Designing a minibinder against ribosomal protein bS18 alanine N-acetyltransferase

A surface that mixes exposed tryptophans with acidic side chains poses a chemical problem: a binder has to cover the greasy rings while accommodating the charges beside them. Such a site lies on the [ribosomal protein bS18]-alanine N-acetyltransferase from Actinomycetota. All structures and binding outcomes here are computed predictions, with no experiment behind them.

Target sequence: MMIRPMKWWDLDEVLAIEQQVFGPTAWPPESYWGELARPDRYYVVADAGEVIGYAGLWLVPPDADVQTIAVAPDAQGGGLGRQLLDHLVAVARERGCRRLQLEVRADNDAAIALYTKAGFGLVRRRDRYYPDFSDALVMGSEL

Starting binder, 63 residues: MLSKDEKKMQKKKKKYKKLYIRLAKKYGIKLVPDKELDYIFDNNNQAPGAIMAEVLDADRENQ

Co-folded model of the target and the binder:
Amino acid sequence: MMIRPMKWWDLDEVLAIEQQVFGPTAWPPESYWGELARPDRYYVVADAGEVIGYAGLWLVPPDADVQTIAVAPDAQGGGLGRQLLDHLVAVARERGCRRLQLEVRADNDAAIALYTKAGFGLVRRRDRYYPDFSDALVMGSEL
Amino acid sequence: MLSKDEKKMQKKKKKYKKLYIRLAKKYGIKLVPDKELDYIFDNNNQAPGAIMAEVLDADRENQ
Repeated sequence: MMIRPMKWWDLDEVLAIEQQVFGPTAWPPESYWGELARPDRYYVVADAGEVIGYAGLWLVPPDADVQTIAVAPDAQGGGLGRQLLDHLVAVARERGCRRLQLEVRADNDAAIALYTKAGFGLVRRRDRYYPDFSDALVMGSEL
Repeated sequence: MLSKDEKKMQKKKKKYKKLYIRLAKKYGIKLVPDKELDYIFDNNNQAPGAIMAEVLDADRENQ
């Protein structure tokens, strides 16, 4: 398994995982193509002979935002989410960022635990942020 | 001999060139010439990202 730059020819596999993981809140195809068009973005895939996960950053030094982290359902539970997060943290630091933030559903206990264990703390809560009126947590890490 | 990544890229190039051409014609977007499309769909993400985002965005807006 190798974490490597995402390429446009990975997008079919990325979009399939996106649908499986996010369902109704999945990004549409044009969003991913648009992300790949932007020079201030950094996207990777986890390649195990097939794509089994991916992650992306928006880099605006001294700030960075985690745009997405996803692991294919049949590859979950093996620490790949943390490996992807650690990779993004390292890249954000290397690119001169001092602060890395992300938004996560307040009811996503597994993701919150992963980010907390990785040293992210609560920055703020956004009430009724998502279309289903669920809250978001903004979590952050100083780099 | 093509690498695994190069084989994957070439397969997807054929698919996405066809899709790009179809959607650009459908929505009246100026076509990139076929020879340039081959060049655009290479190891660089930016140009294929831009042209595909444009045509897919138009398709979504008209559904």

In the starting model, the binder's first helix lies against the target's Trp8, Trp9 and Asp12, and its third helix runs past Glu30, Trp33 and Ala37. Each step mutates the running best, initially this design, and is compared with it.

Q: What does N45D, in the binder's third helix, do?

A: Predicted binding is much weaker, and the mutation is dropped. Asn45 hydrogen-bonds to the backbone of the target's Met6 and Trp8 and touches Lys7 and Leu36. Aspartate forms a salt bridge with Lys7 but loses the backbone bonds, probably because it has no amide NH2 to donate them.

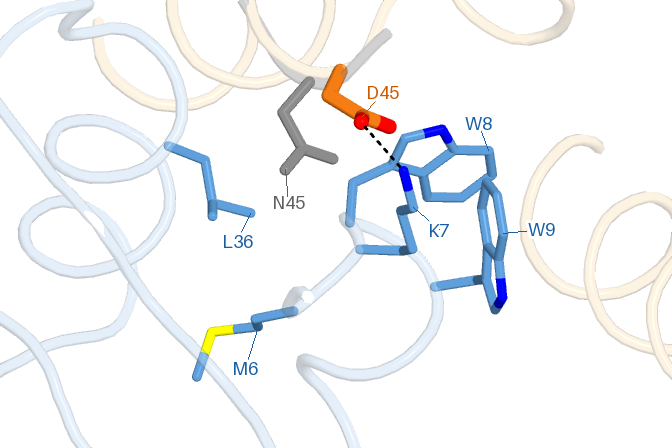
N45D near the target's Met6, Lys7, Trp8 and Leu36, with the old side chain gray, the new one orange and target residues blue. Dashes in these pictures mark polar contacts in a single prediction; some don't hold up in repeat predictions, and the text doesn't count them.

Q: How does K13I/Q46V fare?

A: It is predicted to bind far worse and is discarded. In the first helix, Ile13 meets the target's Trp8 more fully than lysine does, but Val46 only grazes Ala37, where glutamine rests. The binder's Lys12 also trades its salt bridge with the target's Asp12 for a backbone hydrogen bond to Trp9. Either mutation could be responsible.

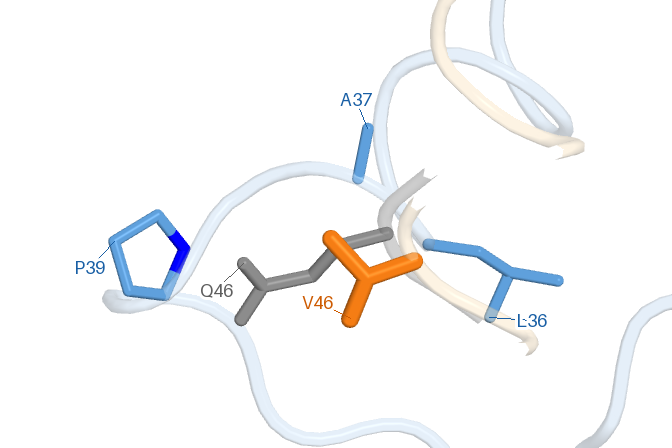
Q46V beside the target's Leu36, Ala37 and Pro39.

Q: What comes of M9Q/K13A in the first helix?

A: The modelled interface deteriorates sharply, so the starting design stays. Met9 lies against the target's Trp8 and Trp9, whereas the more polar glutamine keeps only Trp9. Position 13 hardly reaches Trp8 before or after. Lost nonpolar cover on Trp8 is a plausible cause, though the pair is not separated.

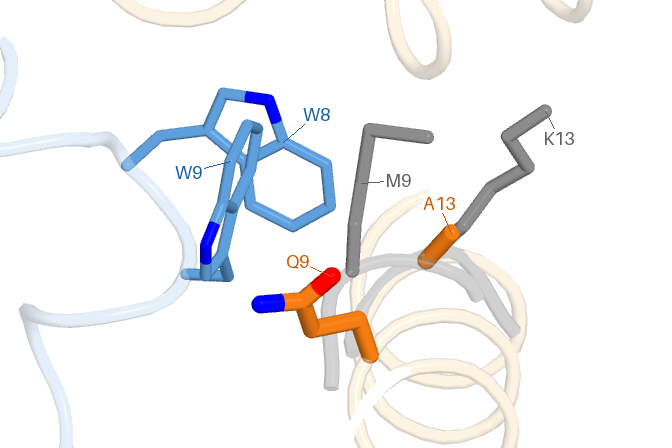
M9Q/K13A with the target's Trp8 and Trp9.

Q: What about D57I, in the third helix?

A: Predicted affinity is higher, and this becomes the running best. Asp57 places a negative charge next to the target's Glu30. Isoleucine keeps the contact without the charge, which likely relieves repulsion.

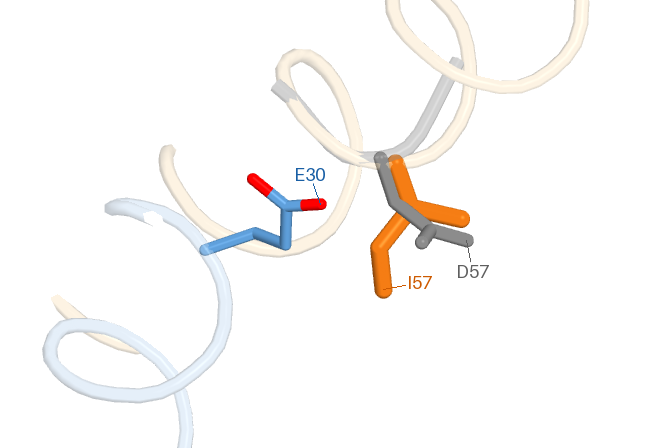
D57I next to the target's Glu30.

Q: What follows from P33S/A58K, in a binder loop and the third helix?

A: The design is predicted to bind better, and both mutations are carried forward. Neither position touches the target consistently, before or after. Elsewhere, the binder's Asp5 moves clear of its own Asp47 and gains packing and a hydrogen bond with the target's Trp9. Any effect seems indirect, and the contacts leave its cause open.

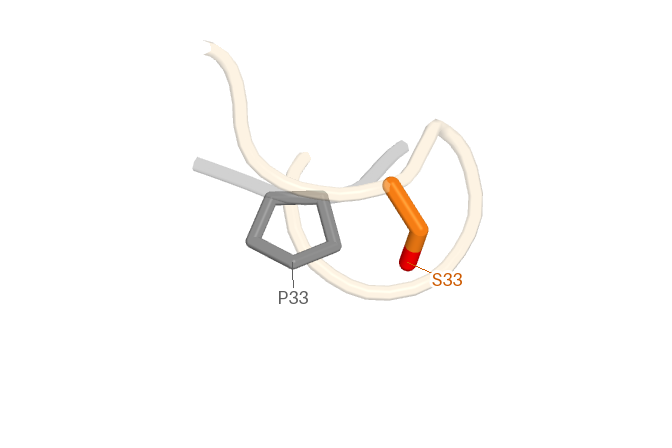
P33S, with no target residue close enough to be drawn.

Q: How does N45L/Q46M compare?

A: It is far inferior by the score and is set aside. Met46 adds contact with the target's Pro39, but Leu45 cannot make asparagine's backbone hydrogen bonds and only brushes Lys7 and Leu36. The binder also loses its Asp5 contact with Trp9 and its Lys8 salt bridge to Asp10. As with N45D, the missing amide is a likely culprit.

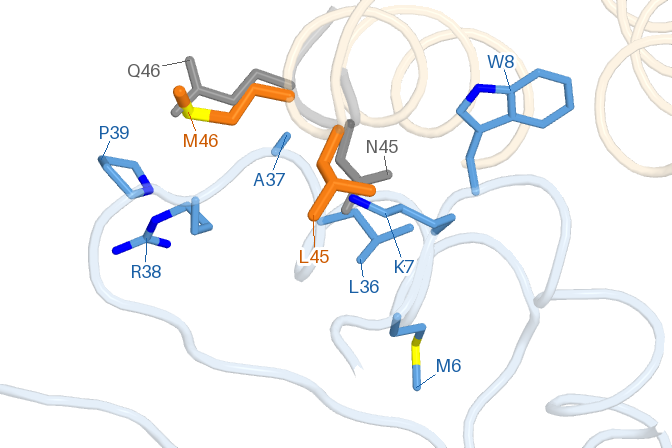
N45L/Q46M among the target's Met6, Lys7, Trp8, Leu36, Ala37 and Pro39.

Q: What happens with F41L/N43F in the second helix?

A: Predicted affinity is lower, and neither is kept. Leu41 still meets the target's Trp8, and Phe43 reaches Trp9, where asparagine makes no lasting contact. However, the binder's Asp5 and Lys8 come away from Trp9. The new ring may displace them, or leucine may suit Trp8 less than an aromatic ring does.

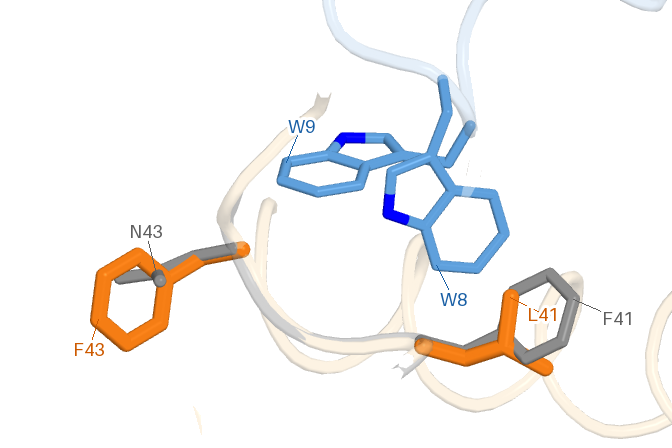
F41L/N43F with the target's Trp8 and Trp9.

Q: What is the effect of K15M/D42G?

A: Predicted binding is about the same, so the running best stands. Met15 gives up lysine's salt bridge to the target's Asp12, while Gly42, in the second helix, gains a backbone hydrogen bond to Trp8. The binder's Tyr16 loses its hydrogen bond to Asp12, and Asp5 leaves Trp9. The changes may cancel, or each may matter little.

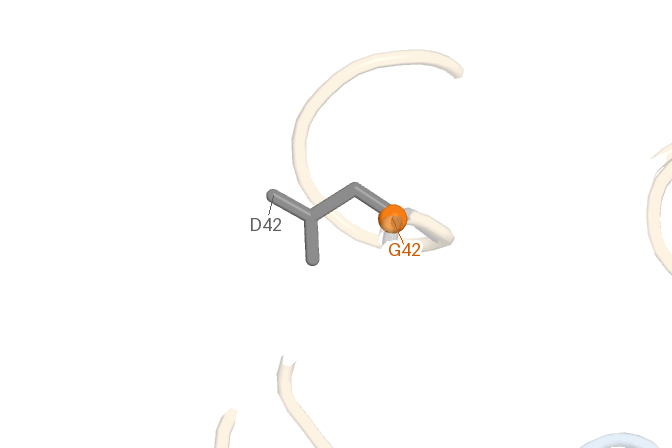
D42G, with no target residue near enough to be shown.

Q: Where does K13V/N45M lead?

A: This variant is predicted to bind much worse and is dropped. Val13 touches the target's Trp8, as Lys13 now does. Met45 loses the backbone hydrogen bonds to Met6 and Trp8, and the binder's Gln46 leaves Ala37. A new contact from the binder's Asn44 to Trp9 apparently does not make up for this.

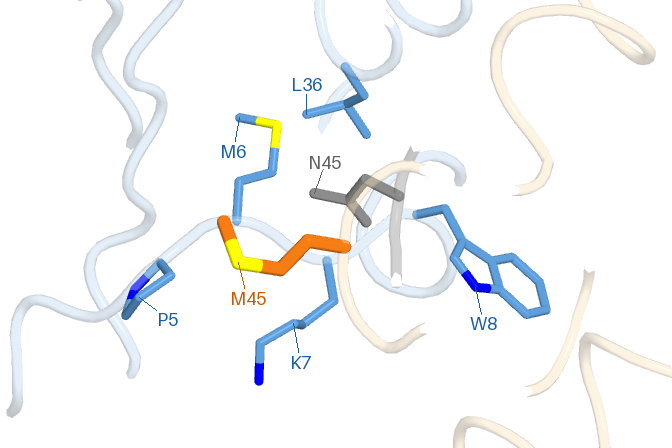
N45M near the target's Met6, Lys7, Trp8 and Leu36.

Q: What does N45Q/P48A do in the third helix?

A: The modelled interface improves, giving a new running best. Gln45 preserves the hydrogen bonds to the target's Met6 and Trp8 backbone and adds packing against Trp8. Ala48 touches that tryptophan more lightly than proline does, while the binder's Phe41 gains Trp33 and Gln46 gains Pro39. Unlike aspartate, leucine and methionine, glutamine retains the amide, though the gain cannot be assigned to either mutation alone.

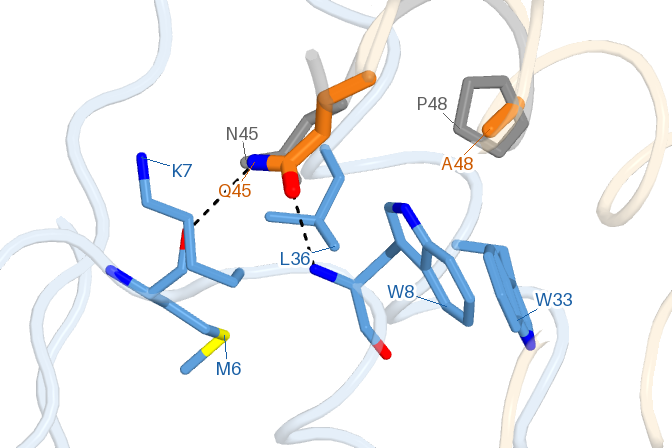
N45Q/P48A with the target's Met6, Lys7, Trp8, Trp33 and Leu36.

Q: How does L56R/R60L, further along that helix, turn out?

A: Predicted binding is weaker, and the pair is discarded. Leu56 covers the target's Pro29, Glu30 and Trp33, but arginine keeps only Pro29. Leu60 cannot form Arg60's salt bridge with Glu30, and the binder's Phe41 loses Trp33. The swap appears to take both the nonpolar group and the charge away from their partners.

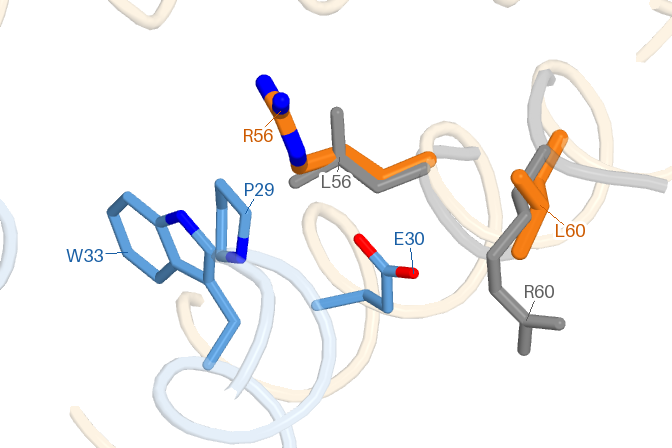
L56R/R60L beside the target's Pro29, Glu30 and Trp33.

Q: What about M9V/A50T?

A: It is roughly level by the score and is not adopted. Val9 still touches the target's Trp8 and Trp9, and third-helix position 50 stays marginal to the interface. Set beside Gln9, this suggests that nonpolar character matters more than length. The binder's Asp5 leaves Trp9 here too, so that contact looks dispensable.

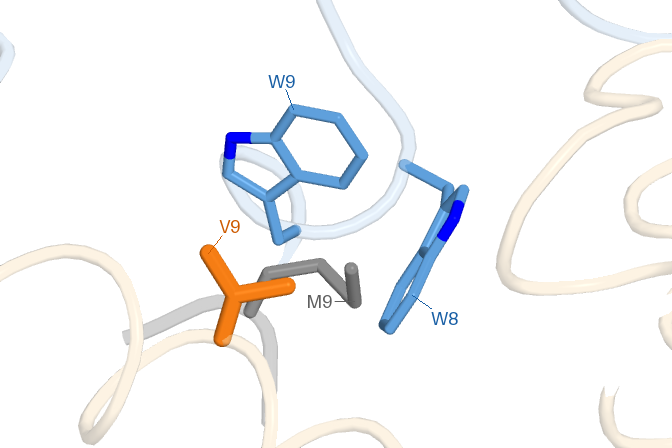
M9V against the target's Trp8 and Trp9.

Q: What does L56F do?

A: Predicted affinity is essentially unchanged, and leucine stays. Phenylalanine meets the same target residues, Pro29, Glu30 and Trp33, while the binder's Phe41 loses Trp33. The patch seems to accept either hydrophobic side chain.

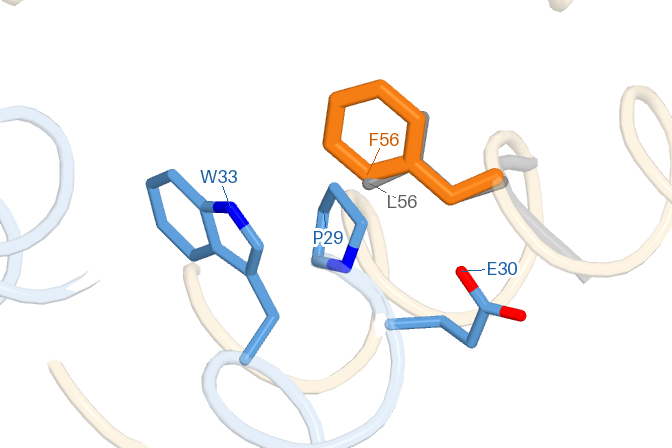
L56F with the target's Pro29, Glu30 and Trp33.

Q: How does A48R fare?

A: It is inferior by the score, so alanine remains. Arginine makes fuller contact with the target's Trp8 and Trp33. Yet the binder's Gln45 loses its hydrogen bond to Met6, Phe41 its backbone bond to Trp8, and Lys12 its packing against Trp8. The bulky side chain may push these neighbours out of place, outweighing small gains elsewhere.

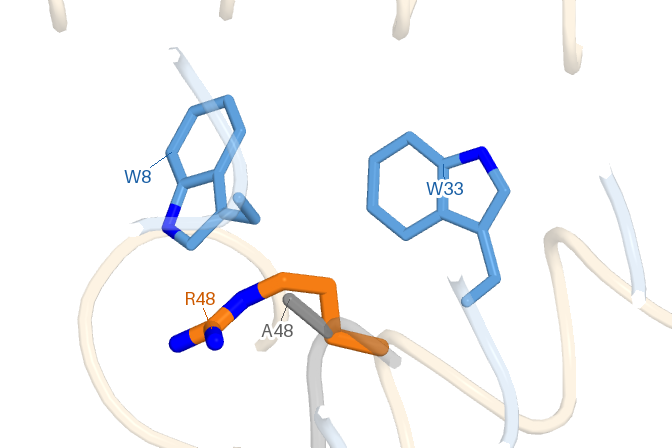
A48R beside the target's Trp8 and Trp33.

Q: What comes of Y16H in the first helix?

A: The modelled interface holds about steady, and tyrosine is retained. Histidine keeps the contact with the target's Trp33 but loses the hydrogen bond and packing with Asp12. Those interactions apparently contribute little.

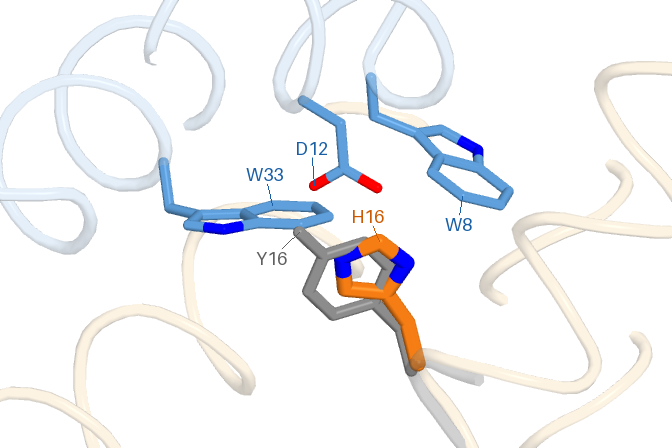
Y16H near the target's Trp8, Asp12 and Trp33.

Q: What is the effect of K13R?

A: It is predicted to bind about equally well and is not carried forward. Arginine lies against the target's Trp8 as lysine does, fitting an exchange between long, positive side chains.

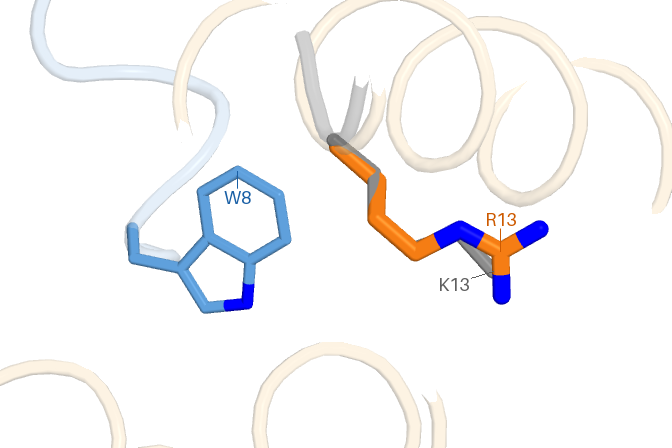
K13R next to the target's Trp8.

The best design overall carries P33S/N45Q/P48A/D57I/A58K. It is predicted to bind far better than the start, and its interface is modelled with confidence.

Final binder: MLSKDEKKMQKKKKKYKKLYIRLAKKYGIKLVSDKELDYIFDNNQQAAGAIMAEVLIKDRENQ

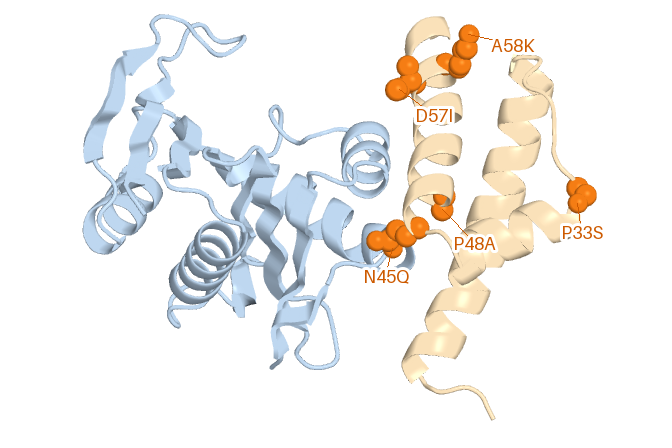
The final complex, with the target pale blue, the binder pale orange and side chains that differ from the start as orange spheres.

For this target, the predictions favor an amide, asparagine or glutamine, at binder position 45, bonded to the backbone of the target's Met6 and Trp8. Every variant lacking it has much weaker predicted binding. They also favor covering the target's Trp8, Trp9 and Trp33, with a nonpolar residue at binder position 9, phenylalanine at 41 and leucine or phenylalanine at 56, supported by Met52 and Ala53. Some of these preferences rest on paired mutations.

The target's acids are met by positive binder residues: Lys8 with Asp10 and Glu13, Lys12 with Asp12, and Arg60 with Glu30. Binder positions 15 and 16 look more tolerant. The predictions argue against an acid at 57, where isoleucine is preferred, against bulky arginine at 48, and against extra contacts that cost the hydrogen bonds from position 45.